The starting design was a 68-residue minibinder that laid two helices against a desulfoferrodoxin ferrous iron-binding domain-containing protein from Gammaproteobacteria. All structures and binding effects described here were computed, and none was measured.

Target sequence: MKIFGVSYLLFFMTTFVFASDTVHNSLDYAQVQYVKATQSANGTWCFNTQVRHNDEGWEHYADAWQVVDSKGDVLAERILFHPHDNEQPFTRSVCGVNIPSDNNLVTVRAKCNLHGFGGQTVTIDLARSEGKNYSVVR

Starting binder sequence: MKLSKKEKKALMEKLEAAAAQMMFAMLQGVKAYKKETGKGDKAMKLYKESKKKMKKFMKKLFDEILKA

Predicted structure:
């Protein structure tokens, strides 16, 4: 068979990768609803993140959220240590986050212990004072 | 002295926040170690193991506070 068949297989393989980025709107996936990012006097950041998830006790609950950069590197993680069955949505914070001065774009994502990541996220431009589902205070 | 339900909730939220902040400091330390040494995988594995142990400890601690 000619070399052309191999080339078409490589193109076909690359198109399948993009189909896996679907956002799940179900409350089976933890949803980031709002984020307030505040810069402290020492230049580090605090994130106040509102999460909504159908918490069903220890077997199924939102168990962390993260601040990630455009490369997917985790800049911060807030562990959620218990279910919030009767406190939805809920807001928790993490402070002391170092964000390089040349990196203005970060994304906040949340996970549960059963379905992982994949719900609604919030992408923040730290150079702005506000945007879709976020505010920034310096 | 016996704590009210409100006082137990406030104590647990303070402990949860402190534990979460400590775990984030551990993650920062692991990432700094990776940046300085180029050894990332082992250090991140240790963080993940510590996270599992902290979750178990915090659940037991909360259970004891709620019983008091």
């Amino acid at each position: 068979m000619k070399i052309f068949g191999v080339s078409y297989l490589l193109f076909f393989m690359t198109t399948f990768v993009f189909a896996s980025d679907t956002v799940h709107n179900s409350l089976d996936y933890a949803q980031v609803q709002y984020v307030k990012a505040t810069q402290s006097a020492n230049g580090t950041w605090c994130f106040n993140t509102q999460v909504r998830h159908n918490d069903e006790g220890w077997e199924h609950y939102a168990d962390a959220w993260q601040v990630v950069d455009s490369k997917g590197d985790v800049l911060a993680e807030r562990i959620l240590f218990h279910p919030h069955d009767n406190e939805q949505p809920f807001t928790r914070s993490v402070c002391g986050v170092n964000i390089p001065s040349d990196n203005n774009l970060v994304t906040v994502r949340a996970k549960c212990n059963l379905h992982g990541f994949g719900g609604q996220t919030v992408t923040i431009d730290l150079a702005r004072s506000e945007g879709k589902n976020y505010s920034v205070v310096r | 002295m016996k704590l009210s339900k409100k006082e137990k909730k406030a104590l647990m939220e303070k402990l949860e926040a402190a534990a979460a902040q400590m775990m984030f400091a551990m993650l920062q330390g692991v990432k700094a170690y990776k940046k300085e040494t180029g050894k990332g995988d082992k250090a991140m594995k240790l963080y993940k193991e510590s996270k599992k142990k902290m979750k178990k400890f915090m659940k037991k601690l909360f259970d004891e506070i709620l019983k008091a």

On the binder's first helix, Glu16 paired with target Arg78 and Arg92, while Phe24 rested on a nonpolar patch of the target's strands. On the second, Lys51 and Lys55 formed salt bridges with target Glu77 and Asp63, respectively. Side chains from both helices gathered around Phe81, in a target loop. This design was the first template, the running best on which swaps were made and against which they were judged.

## Trial 1

Binder Glu16 to Ala was paired with Phe24 to Tyr. The glutamate had bridged target Arg78 and Arg92, and the phenylalanine had covered target Leu75, Ala76, Val94 and Val97. Predicted binding was about the same, and the template stayed. Tyr24 kept the patch and hydrogen-bonded to the Leu75 backbone, while Ala16 only grazed the target. Either the salt bridges mattered little or the swaps offset each other.

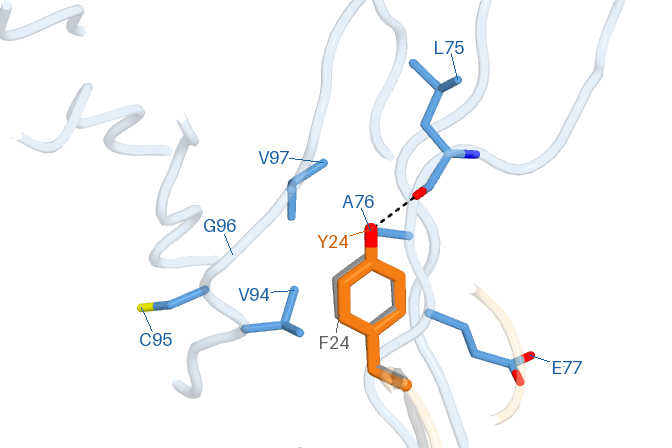
Binder Phe24 to Tyr, with the old side chain gray, the new one orange, and target residues including Leu75, Ala76 and Val94 blue. Each close-up shows one of several predicted models, with close polar atoms joined by dashes; the discussion ignores those that don't recur across predictions.

## Trial 2

The binder swaps were Glu16 to Thr, again replacing the arginines' partner, and Ala20 to Tyr, where a methyl group had met target Arg78. The result was a large predicted loss. Thr16 touched target Phe81 and Tyr20 reached target Arg78 and Val94, but binder Gln21 lost its hold on target Cys95. The bulky ring may have disturbed how the helix sat.

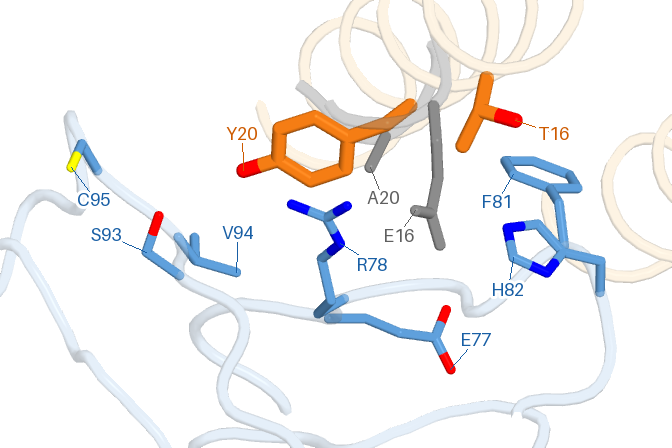
Binder Glu16 to Thr and Ala20 to Tyr, beside target Arg78, Phe81, Val94 and Cys95.

## Trial 3

Binder Met23 to Arg and Lys59 to Glu changed residues lying against target Ile79 and Trp58, respectively. This was a far poorer predicted binder. Glu59 still met Trp58, but Arg23 left Ile79, and binder Lys31 lost its salt bridge to target Asp73. Putting a charge into a nonpolar contact may have been costly, though the charge reversal could also have contributed.

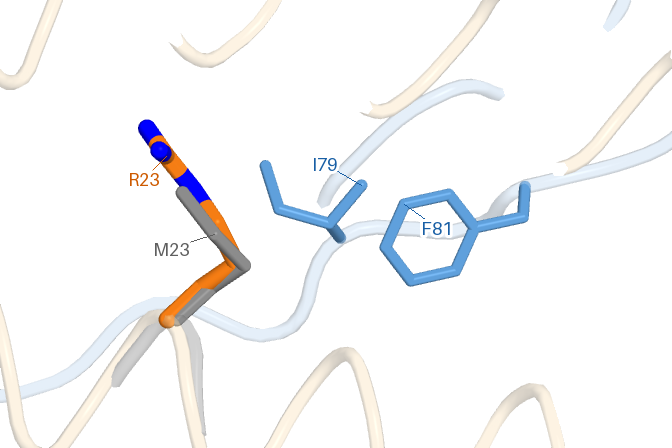
Binder Met23 to Arg, with target Ile79 and Phe81.

## Trial 4

Binder Met12 to Ile came with Glu16 to Ser. The methionine had no lasting target contact, whereas the glutamate had engaged target Arg78, Arg92 and Phe81. The pair gave a predicted gain and became the template. Ile12 settled against target His82, Ser16 made only light contact, and binder Phe62 reached target Phe81. New packing on this loop plausibly outweighed the lost salt bridges, but neither swap was tested alone.

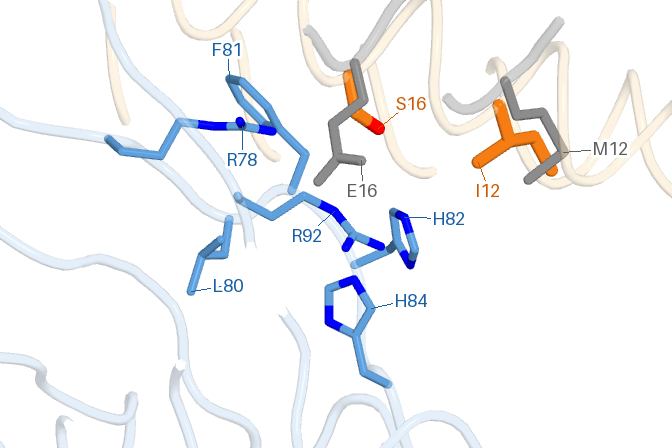
Binder Met12 to Ile and Glu16 to Ser, near target Arg78, Phe81, His82 and Arg92.

## Trial 5

Binder Ala20 to Phe enlarged the residue beside target Arg78, and Phe24 to Leu shrank the one on the nonpolar strand patch. A predicted loss followed. Phe20 contacted target Arg78, Phe81 and Val94, while Leu24 kept only Val94. As in trial 2, a ring at position 20 coincided with binder Gln21 losing its hydrogen bond to the target Cys95 backbone, which suggested crowding.

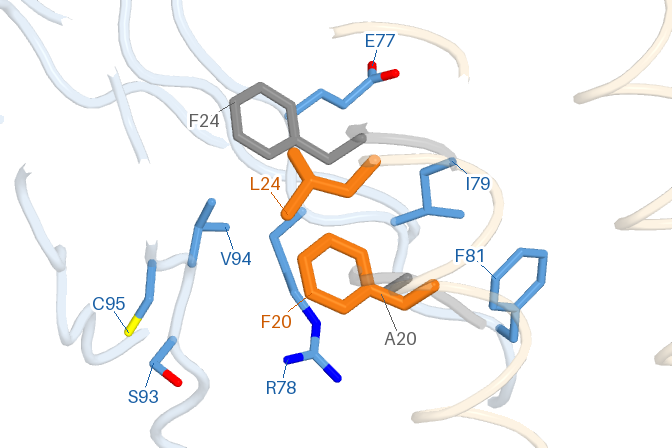
Binder Ala20 to Phe and Phe24 to Leu, with target Arg78, Phe81, Val94 and Cys95.

## Trial 6

This trial combined binder Leu27 to Glu with Lys51 to Asn. The leucine had brushed target Val74 and Glu77, and the lysine had paired with Glu77 and leaned on target Ile79. The variant was a poorer predicted binder. Neither new residue made firm contact, and binder Tyr47 lost its hydrogen bond to Glu77. Removing a positive charge and adding a negative one probably suited this acidic spot badly.

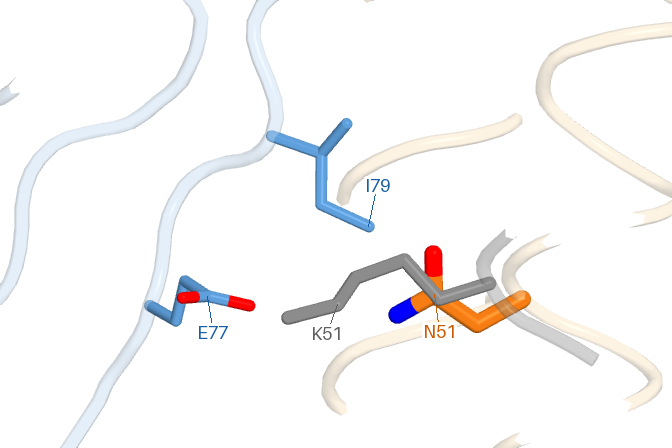
Binder Lys51 to Asn, beside target Glu77 and Ile79.

## Trial 7

Binder Tyr47 to Phe removed the hydroxyl bonded to target Glu77, and Lys59 to His altered the residue on target Trp58. The prediction hardly moved, so the template was retained. His59 still lay against Trp58, while Phe47 had no persistent partner. The tyrosine's hydrogen bond appeared dispensable here.

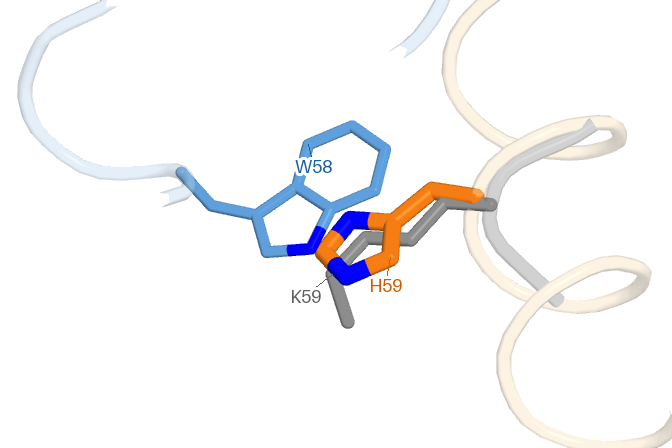
Binder Lys59 to His, with target Trp58.

## Trial 8

The binder swaps were Phe24 to Ala and Lys55 to Arg. The ring had covered the strand patch, and the lysine had paired with target Asp63 and touched target Phe81. This was a better predicted binder, and both swaps were carried forward.

Arg55 kept those contacts and added hydrogen bonds to the backbone of target Asp63 and Leu80, as its broad guanidinium group allowed. Ala24 largely vacated the patch, but binder Leu27 now met target Ala76, and binder Gln28 reached target Leu75 and Val97. The arginine's bonds, this repacking, or both could have explained the gain.

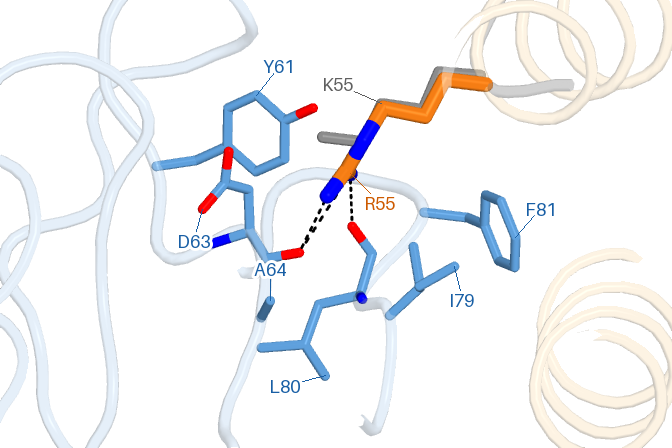
Binder Lys55 to Arg, among target Asp63, Leu80 and Phe81.

## Trial 9

Binder Gln28 to His was tried with Lys31 to Pro. The glutamine had hydrogen-bonded to target Leu75 and Asn98, and the lysine to the backbone of target Val74. The outcome was a predicted loss. His28 only skimmed target Gly96 and Asn98, and Pro31 held no contact. The missing bonds were a likely cause, and proline may also have distorted the helix.

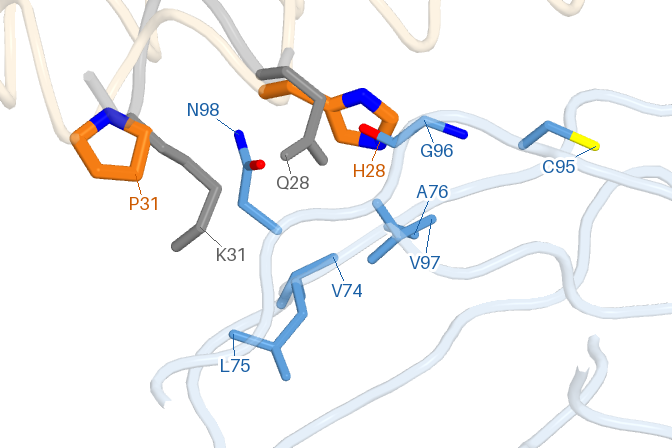
Binder Gln28 to His and Lys31 to Pro, near target Val74, Leu75, Val97 and Asn98.

## Trial 10

Binder Met23 to Lys changed the contact with target Ile79, and Lys31 to Leu changed that with target Val74 and Leu75. There was no clear predicted gain or loss. Leu31 stayed on Leu75 without the bond to Val74. Unlike the earlier arginine, Lys23 remained against Ile79, perhaps through its hydrocarbon stem, so packing seemed to matter more here than the absence of charge.

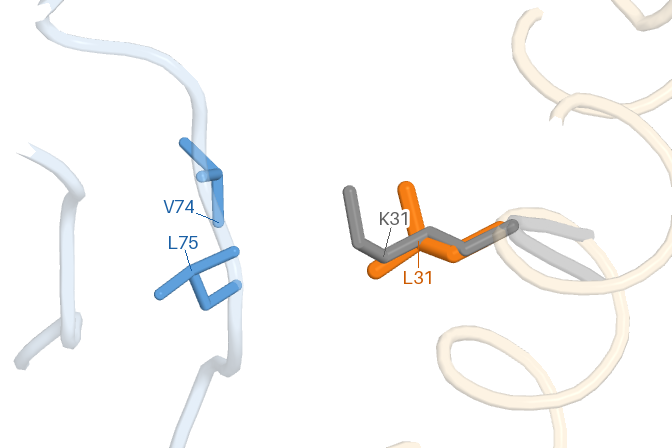
Binder Lys31 to Leu, beside target Val74 and Leu75.

## Trial 11

Binder Ser16 to Lys accompanied Lys59 to Arg. The serine had lightly touched target Arg78, Phe81 and His82, and the lysine had rested on target Trp58. Together they made a poorer predicted binder. Arg59 kept Trp58. Lys16 reached target His82 and His84 but sat near the positive target Arg92, and binder Ile12 and Glu13 both lost His82. Repulsion and displaced neighbors were plausible causes.

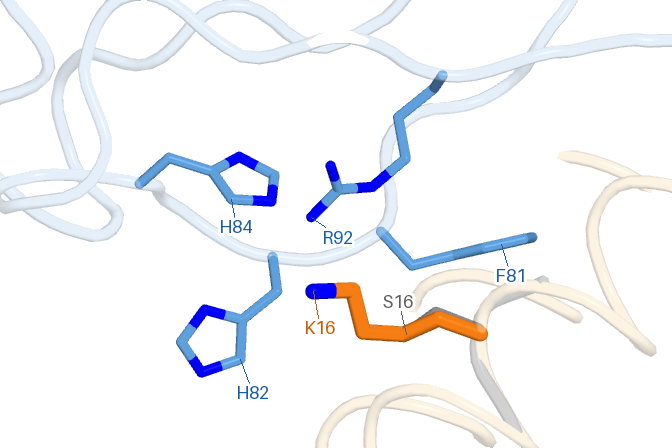
Binder Ser16 to Lys, with target Phe81, His82, His84 and Arg92.

## Trial 12

Binder Lys31 to Arg, at target Val74 and Leu75, was joined by Lys59 to Arg, at target Trp58. Predicted binding held level. Arg31 traded the Val74 backbone bond for bonds to target Leu75 and Asn98, and Arg59 stayed on Trp58. With charge and packing preserved, the two kinds of side chain seemed interchangeable at these sites.

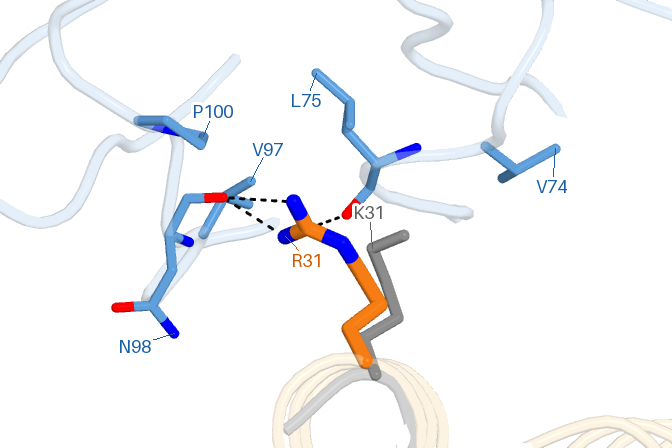
Binder Lys31 to Arg, near target Val74, Leu75 and Asn98.

## Trial 13

The binder swaps were Ser16 to Asp and Arg55 to Lys. The serine had sat loosely by target Arg78, while the arginine had engaged target Asp63, Leu80 and Phe81. The variant was a comparable predicted binder and was not adopted. Asp16 formed a salt bridge with Arg78 and bonded to the Phe81 backbone. Lys55 kept the Asp63 salt bridge but lacked the backbone bonds, so opposing effects may have cancelled.

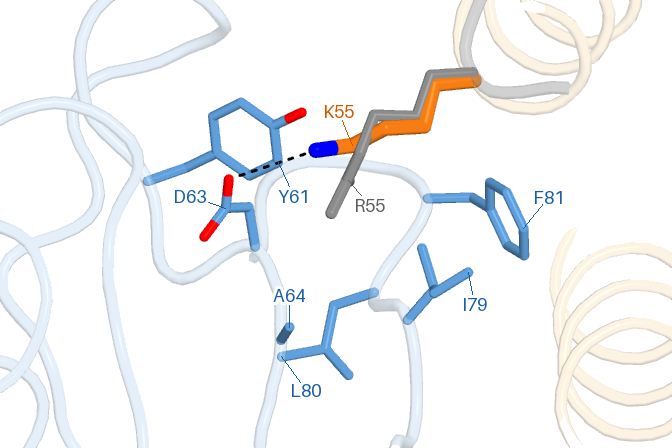
Binder Arg55 to Lys, among target Asp63, Ile79, Leu80 and Phe81.

## Trial 14

Binder Glu13 to Ser was combined with Arg55 to Asp. In the template, the glutamate bonded to target His82 and Arg92, and the arginine to target Asp63 and Leu80. The predicted loss was large. Ser13 had no stable partner, and Asp55 merely grazed target Tyr61 and Phe81. Losing both salt bridges, with an acid replacing the partner of Asp63, probably accounted for it.

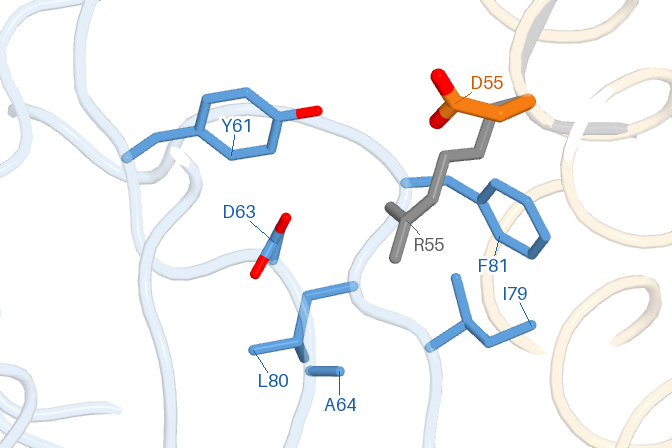
Binder Arg55 to Asp, with target Tyr61, Asp63 and Phe81.

## Trial 15

Binder Glu13 to Lys reversed a charge that had paired with target Arg92 but also lain near target Glu87. Binder Leu27 to Gln replaced the residue on target Ala76. This brought a predicted loss. Lys13 faced the like charge of Arg92, and Gln27 made only glancing contacts. Repulsion, weaker nonpolar packing, or both may have been responsible.

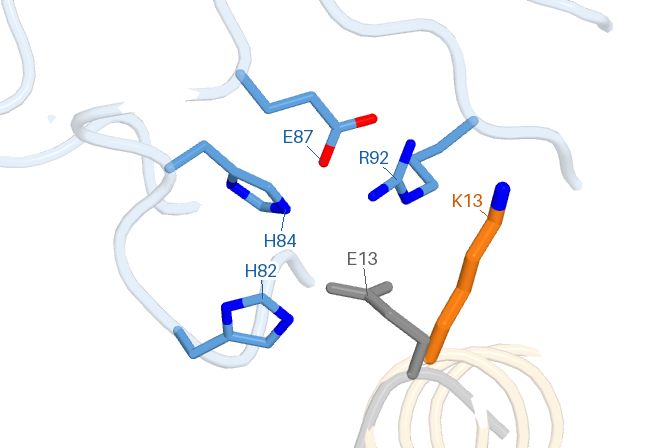
Binder Glu13 to Lys, near target His82, Glu87 and Arg92.

## Trial 16

Binder Ile12 to Val and Lys59 to Arg altered the residues on target His82 and Trp58, respectively. Predicted binding was essentially unchanged. Both contacts survived, suggesting that a smaller branched side chain was enough for His82.

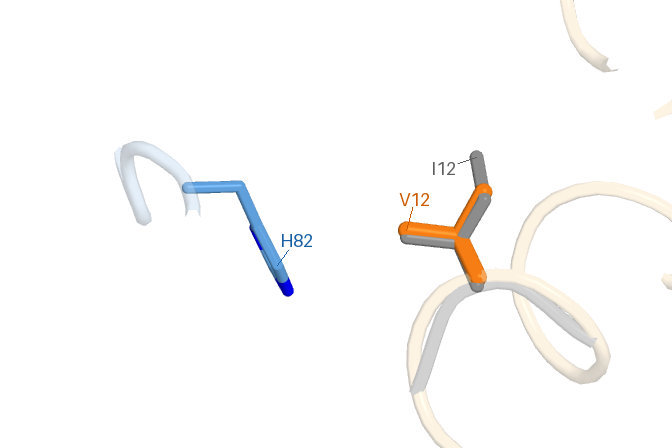
Binder Ile12 to Val, beside target His82.

## Trial 17

Binder Ala19 to Tyr and Met58 to Arg changed residues that both lay against target Phe81. The result was a much poorer predicted binder. Both new side chains still touched Phe81, and Arg58 bonded to its backbone. However, binder Arg55 lost target Leu80 and Phe81, and binder Gln21 lost its bond to target Cys95. The larger residues probably overfilled the space around the ring.

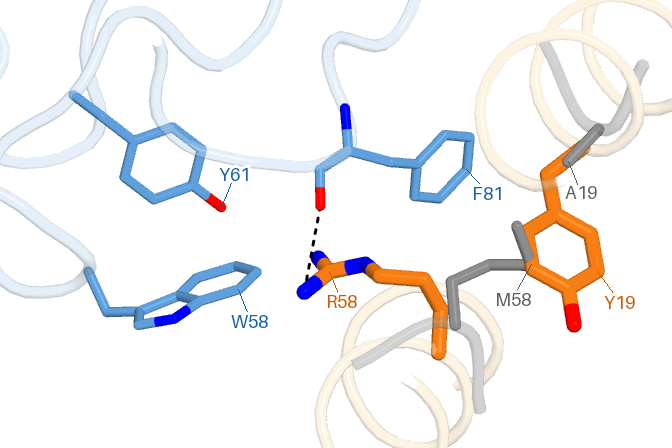
Binder Ala19 to Tyr and Met58 to Arg, with target Trp58, Tyr61 and Phe81.

## The resulting design

The best design was the template from trial 8, carrying Met12 to Ile, Glu16 to Ser, Phe24 to Ala and Lys55 to Arg. It was a far better predicted binder than the start, and its interface was modelled with confidence.

Final binder sequence: MKLSKKEKKALIEKLSAAAAQMMAAMLQGVKAYKKETGKGDKAMKLYKESKKKMRKFMKKLFDEILKA

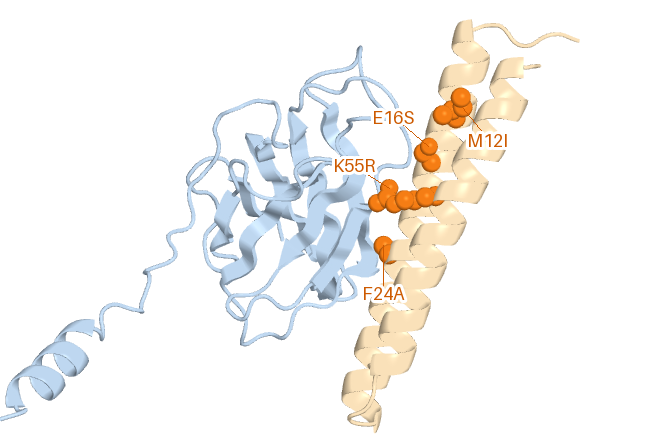
The final complex, with the target pale blue, the binder pale orange and the side chains changed from the start as orange spheres.

## What the predictions favored

The predictions favored a snug nonpolar surround for target Phe81 and His82, supplied by binder Ala19, Met54, Met58, Phe62 and Ile or Val at position 12. They also favored complementary charges: binder Glu13 for target Arg92, Lys51 for target Glu77, and a positive residue at 55 for target Asp63, with arginine adding backbone bonds. Along the strands, the preferred pattern was hydrocarbon packing from binder positions 23 and 27 and hydrogen bonds to the target backbone from Gln21 and Gln28. Binder position 24 did not need a ring, and 31, 47 and 59 tolerated some variation.

Because swaps came in pairs, the features to avoid remained inferences. On the binder, predicted losses accompanied bulky rings at 19 or 20, arginine at 23 or 58, lysine at 13 or 16, polar residues at 27, an acid at 55 or 59, and proline at 31.